Researcher: How does a small protein cover an oily helical surface while accommodating the charged residues around it? That is the problem at this site on a bacterial HTH merR-type domain-containing protein.

The target sequence is: MDALTINEAAETSGWTPRMLRYIEELGLVEPPRSSGGYRLYGPGELQRLRTLRELLDRFDLGLGDVGFARRMQRDDALRTVVEGWLEAEPARPEHVPADDWLEWEQDKHERLLAEAARRDTTLTETP

The starting minibinder, 72 residues long, is: PSRPRRVYDRYYSALHALLVAFPRDSPLADPERIRRELGEARRALIRELERSVGEDGDENARIFLEVVLAAR

This is the structural model for those sequences.
Amino acid sequence: MDALTINEAAETSGWTPRMLRYIEELGLVEPPRSSGGYRLYGPGELQRLRTLRELLDRFDLGLGDVGFARRMQRDDALRTVVEGWLEAEPARPEHVPADDWLEWEQDKHERLLAEAARRDTTLTETP
Amino acid sequence: PSRPRRVYDRYYSALHALLVAFPRDSPLADPERIRRELGEARRALIRELERSVGEDGDENARIFLEVVLAAR
Repeated sequence: MDALTINEAAETSGWTPRMLRYIEELGLVEPPRSSGGYRLYGPGELQRLRTLRELLDRFDLGLGDVGFARRMQRDDALRTVVEGWLEAEPARPEHVPADDWLEWEQDKHERLLAEAARRDTTLTETP
Repeated sequence: PSRPRRVYDRYYSALHALLVAFPRDSPLADPERIRRELGEARRALIRELERSVGEDGDENARIFLEVVLAAR
């Protein structure tokens, strides 16, 4: 037999079946499917699973850490969120007319400076 | 580049370099140093995200922060 089922792979790889499905969902190890539709873990898949385990153990990483970089490659929604943060343009609040936007920004800045000054004398929630 | 871009690139580049080696049979020169540096990069990213949420109310930063905190 040239390949293992998900339960057999779990028994020898140090991963539970649930984690093996999650690893596939993240695109880290993607086993081919049999004609019956079940996952087949061959020698290459097993090697990759064991390498992944060693990587996480060696660097004290969780699957989420490792999956993040994979998601940036494959998940358009996450990429959009991250790029939106990194490329943020100043945005006019919907309730502030364009003609008032500069003054509104100046008032906001002055409020933040005043809040910072109050922290010297009382405990307040940081903005 | 902006401070958000610098801290993001530091974390992503370090993590991506580890993932490029996976599933390759390449020895890593100094795993304890890399582990320490990656931890520092992750903490810097979290601080910068928290600043963006707290100071700017950035919705994308809030969403991304939740993803980063769940990534363990």

Modeller: Every structure and binding effect here is predicted, not measured. Each step edits the binder and is compared with the reference, the best design so far.

Researcher: Does Y8R with L18A improve binding?

Modeller: No, a large regression is predicted. In the binder's first helix, Y8 lies against target F68, V82 and L86, and L18 against target L55 and F59. The variant has no reliable placement. Both edits sacrifice hydrophobic surface, so either could be responsible.

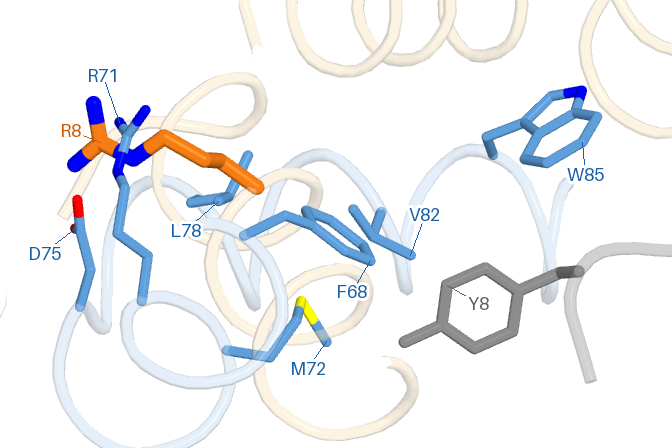
Y8R is overlaid on the reference pose near target F68, V82 and W85, with the old side chain gray, the new one orange and target residues blue. Dashes in these pictures mark polar contacts in a single prediction; the text follows the consensus of the predictions, so the two can differ.

Researcher: Is P31Q worth synthesizing for tighter binding?

Modeller: No, on this reference it is predicted to bind far worse. P31, in the second helix, rests on target R58 and F59, and glutamine leaves the docking uncertain. This particular pose may depend on proline's compact ring.

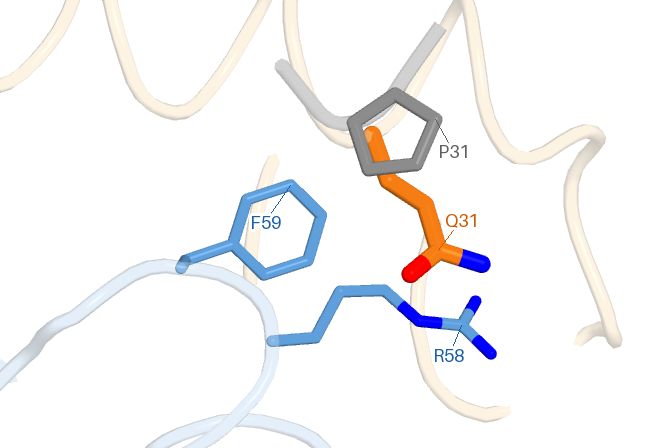
P31Q is overlaid on the reference pose beside target R58 and F59.

Researcher: What does F64Y do to binding?

Modeller: It sharply weakens predicted binding. F64, in the third helix, nestles among target F68, V82 and W85. Tyrosine adds only a hydroxyl, yet no dependable complex emerges, perhaps because burying that polar group is costly.

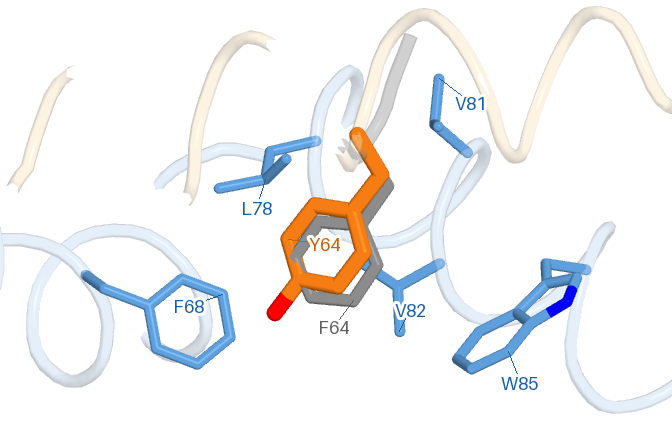
F64Y is overlaid on the reference pose among target F68, V82 and W85.

Researcher: Is L18R an improvement?

Modeller: No, it is a large computed regression. Leucine meets target L55 and F59, while the arginine variant finds no convincing fit. A charge probably suits that oily patch poorly.

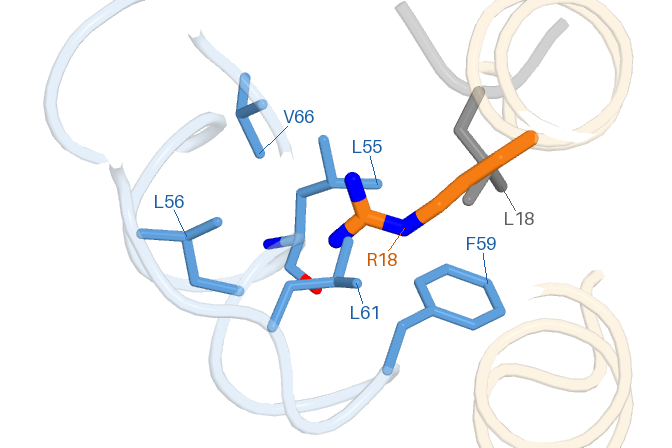
L18R is overlaid on the reference pose near target L55, F59 and L61.

Researcher: Is L15F with L18F worth making?

Modeller: No, binding is expected to be much worse. Binder L15 touches target L61, D65 and A69, one helical turn from L18. With both rings, the binder cannot be placed with confidence. The edits keep hydrophobic character, so I suspect size or shape, at either position.

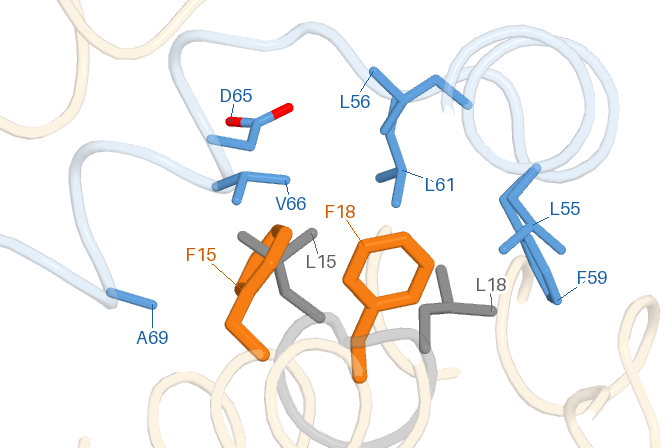
L15F and L18F are shown with target L55, F59, L61, D65 and A69.

Researcher: What do P23V and R35A do together?

Modeller: They strengthen predicted binding, and both enter the reference. In the first helix, P23 grazes target R48, and valine also brushes target L28. In the second, alanine keeps R35's contact with target F59 but loses target D60. The pose shifts, and these small contact changes do not clearly explain the gain.

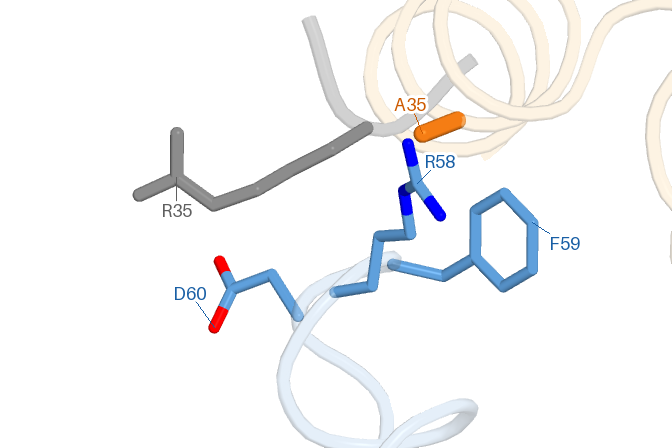
R35A is shown beside target R58, F59 and D60.

Researcher: Does V23K with R42E improve on that?

Modeller: No, the prediction is a regression. Lysine trades light contact with target L28 and R48 for target G27. Binder R42 forms a salt bridge with target D65, whereas glutamate puts two negative charges together. Repulsion is a plausible cause, though the edits are not separated, and the shifted pose also takes binder Y8 off target F68.

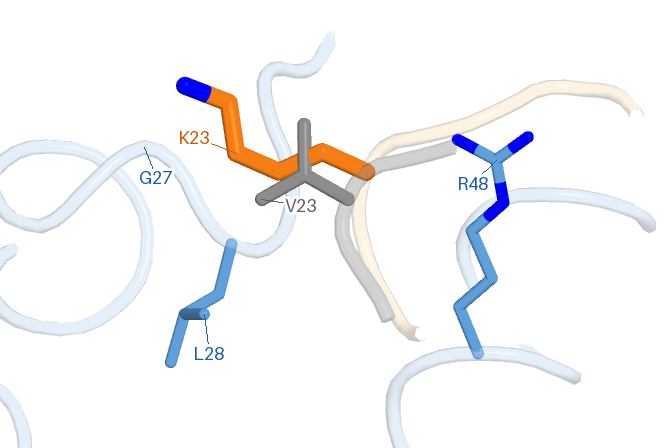
V23K is shown with target G27, L28 and R48.

Researcher: Would A35L with F64V merit synthesis?

Modeller: No, it is modelled to bind worse. L35 reaches target L55 as well as F59, but V64 touches target V81 and V82, giving up F68 and W85. The binder moves, and losing those aromatic partners may outweigh anything leucine adds.

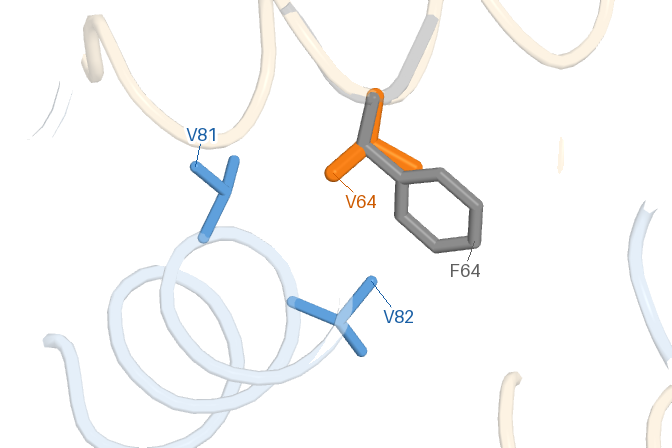
F64V is shown near target V81 and V82, with the old binder overlaid on the new pose.

Researcher: How do Y8I and Y11H affect binding?

Modeller: They greatly weaken it in the prediction. Both tyrosines lean on target F68, and Y11 hydrogen-bonds to target D65. No trustworthy pose remains. The shorter replacements may not span those distances, though neither is tested alone.

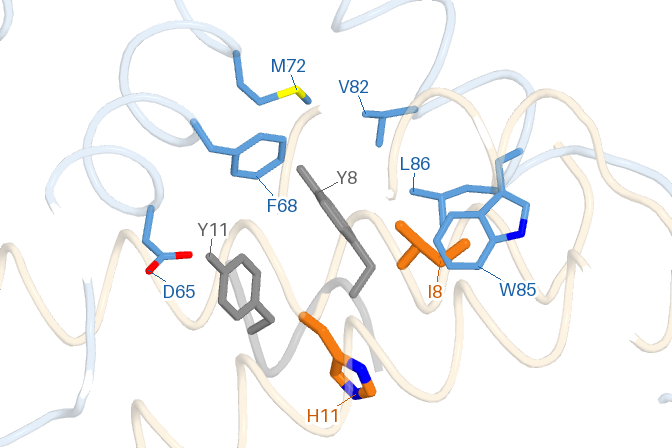
Y8I and Y11H are overlaid on the reference pose near target D65, F68 and V82.

Researcher: Is Y8A with S52N an improvement?

Modeller: No, computed binding falls steeply. Alanine removes the ring that covers target F68, V82 and L86, while asparagine replaces a second-helix serine that hydrogen-bonds to target W85. The new arrangement is unresolved. Every variant lacking Y8 fares badly, suggesting the ring matters, but each carries a second edit.

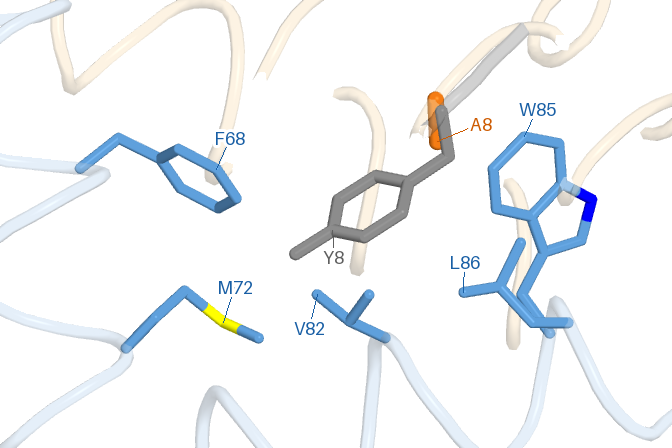
Y8A is overlaid on the reference pose among target F68, V82 and L86.

Researcher: Is N60A worth synthesizing?

Modeller: Probably not; predicted binding looks unchanged. N60, in the third helix, touches target V81, G84 and W85, and alanine keeps only V81 as the pose adjusts. The other two contacts seem dispensable.

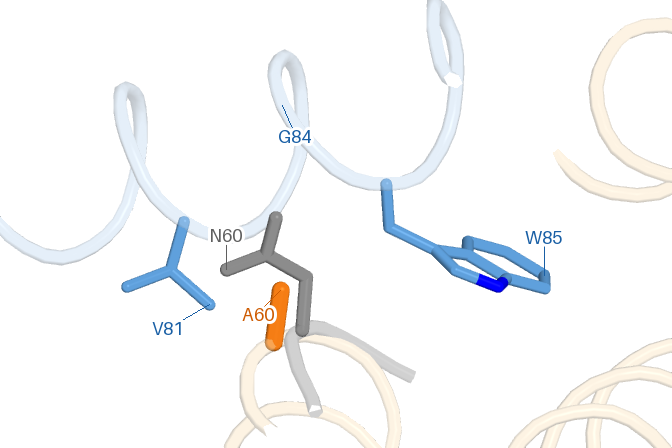
N60A is shown with target V81, G84 and W85.

Researcher: What does L38P do?

Modeller: It severely weakens modelled binding. L38 sits against target F59 and L61, and the proline variant has no credible docking. Proline lacks a backbone amide hydrogen, so it probably disturbs the second helix besides removing leucine's contacts.

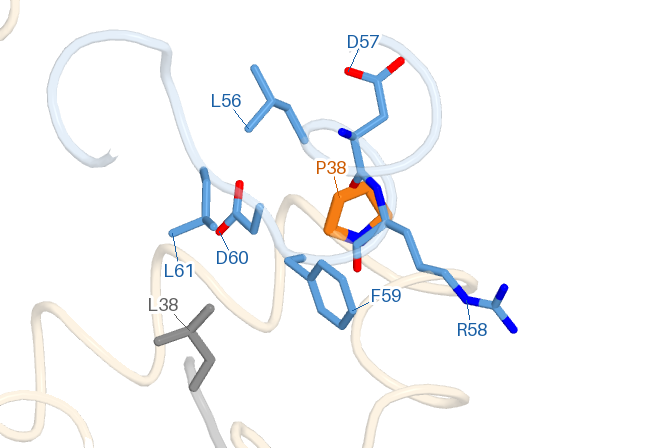
L38P is overlaid on the reference pose beside target F59 and L61.

Researcher: Does L38Y improve binding?

Modeller: No; it is predicted to be neither better nor worse. Tyrosine keeps target L61, loses F59 and hydrogen-bonds to D65. Meanwhile binder Y11 loses its own bond to that aspartate, so gains and losses may cancel. L38 stays.

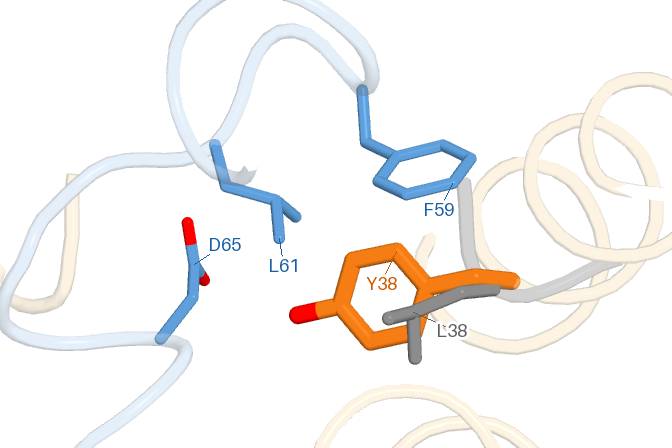
L38Y is shown with target F59, L61 and D65.

Researcher: Is L15S with D25R worth making?

Modeller: Yes, likely so: predicted binding is far better, and both join the reference. L15 touches only target D65 in the outgoing reference, whereas serine hydrogen-bonds to the target backbone at D65, V66, F68 and A69. In a binder loop, D25 skims target R48, and arginine lies against it despite their like charges. The pose shifts, costing binder R5 its salt bridges. A small hydroxyl side chain may let the first helix seat better, but the credit belongs to the pair.

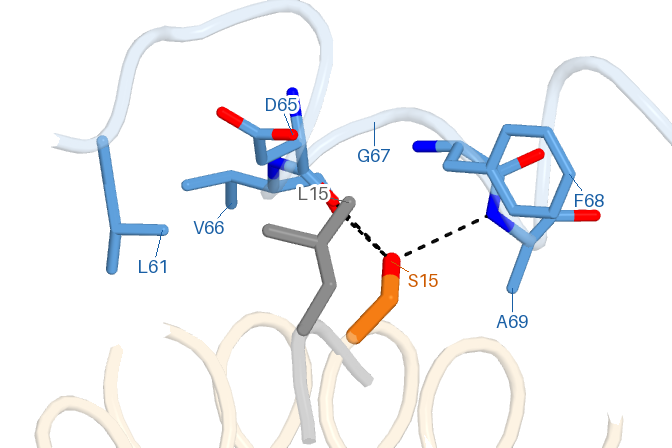
L15S is shown with target D65, V66, F68 and A69.

Researcher: What does P31Q do on this reference?

Modeller: It strengthens predicted binding and is carried forward. Proline no longer rests on target R58 and F59, and either residue only brushes target L55. That may be why an edit so damaging earlier is now tolerated. The gain itself is unexplained by the contacts; binder R72 even loses a salt bridge to target D60.

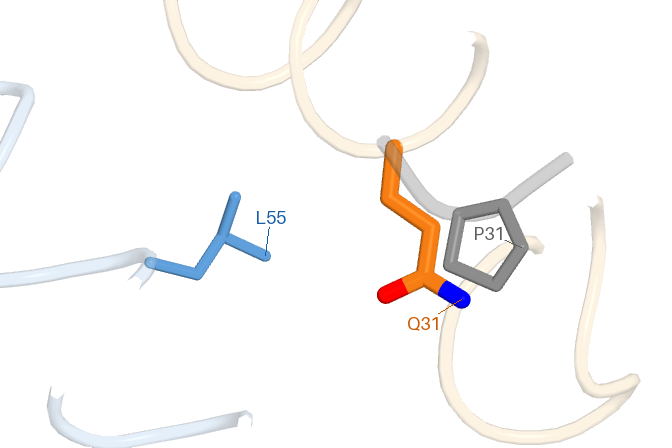
P31Q is shown beside target L55.

Researcher: Is R5E an improvement?

Modeller: No; computed binding is about the same, so R5 stays. Arginine, early in the first helix, lies against target L86, which glutamate hardly reaches. Neither that contact nor the positive charge appears essential here.

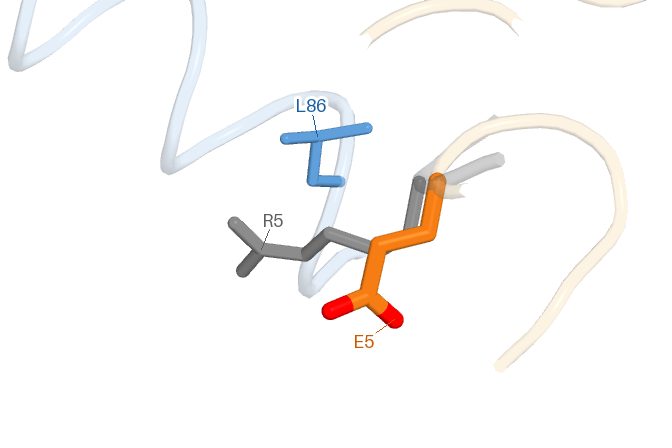
R5E is shown beside target L86.

Researcher: Should I synthesize R3V with R72N?

Modeller: No, it is expected to bind worse. R3 has no consistent partner, while valine reaches target L86. At the binder's other end, asparagine keeps target L61 but trades target D60 for a hydrogen bond to the backbone of G62. The pose shifts, and binder P4, L45 and E48 all leave target W85, which may explain the decline.

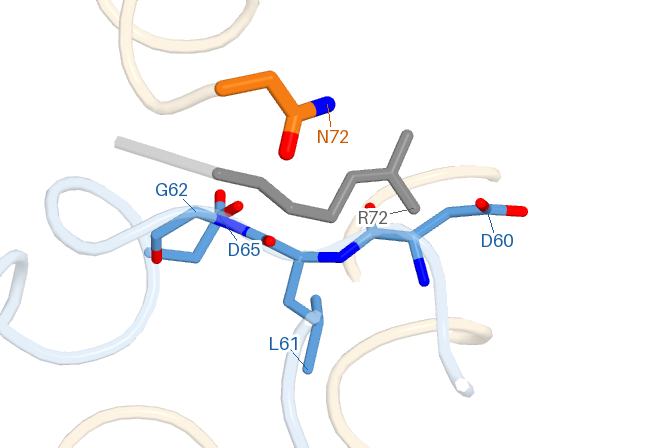
R72N is shown with target D60, L61 and G62.

Researcher: What do D56E and D58N do to binding?

Modeller: Nothing notable; predicted binding holds steady, and the reference stands. In the second helix, glutamate exchanges a faint contact with target A91 for a firmer one with P90. Loop residue 58 only grazes target W85 and A88 either way. Both positions seem peripheral.

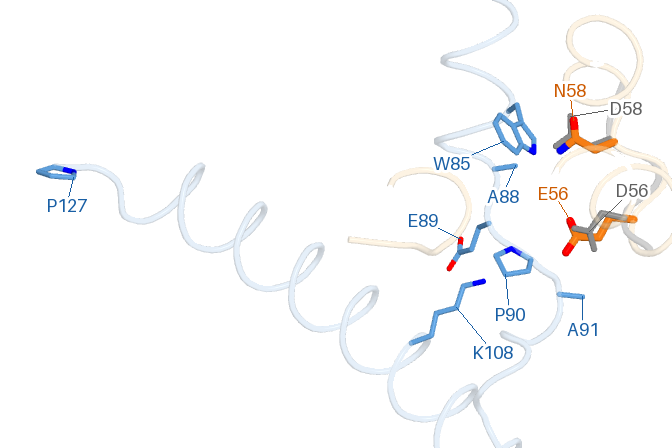
D56E and D58N are shown with target W85, A88, P90 and A91.

Researcher: Which design is best overall?

Modeller: The one carrying L15S, P23V, D25R, P31Q and R35A. Its interface is modelled with confidence, and it is predicted to bind far better than the start.

Its sequence is: PSRPRRVYDRYYSASHALLVAFVRRSPLADQERIARELGEARRALIRELERSVGEDGDENARIFLEVVLAAR

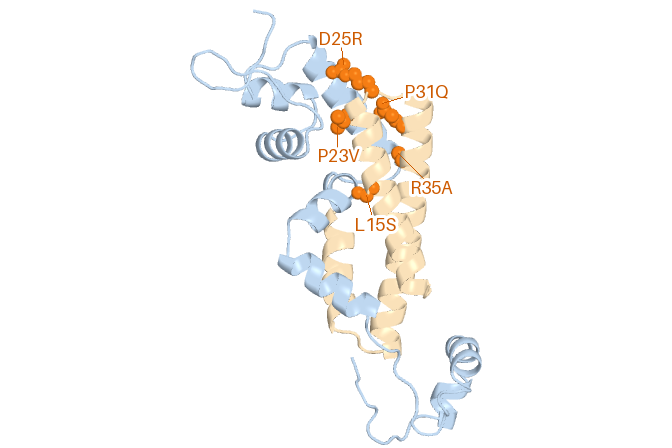
The whole final complex shows the target in pale blue, the binder in pale orange and side chains that differ from the start as orange spheres.

Researcher: What does this target want from a binder?

Modeller: The predictions favor aromatic side chains around target F68, supplied by binder Y8, Y11, Y12 and F64. They also favor keeping target W85 enclosed by binder P4, L45, E48, L49, S52 and F64. Target D65 takes polar partners: a hydrogen bond from Y11 and a salt bridge from R42. Small side chains at binder positions 15 and 35 do well, serine alongside R25 and alanine alongside V23, while Q31 helps only with those edits in place.

They argue against proline at binder position 38, arginine at 18 and tyrosine at 64. From paired edits, they also discourage replacing Y8, shrinking F64, putting rings at both 15 and 18, or facing target D65 with another acid.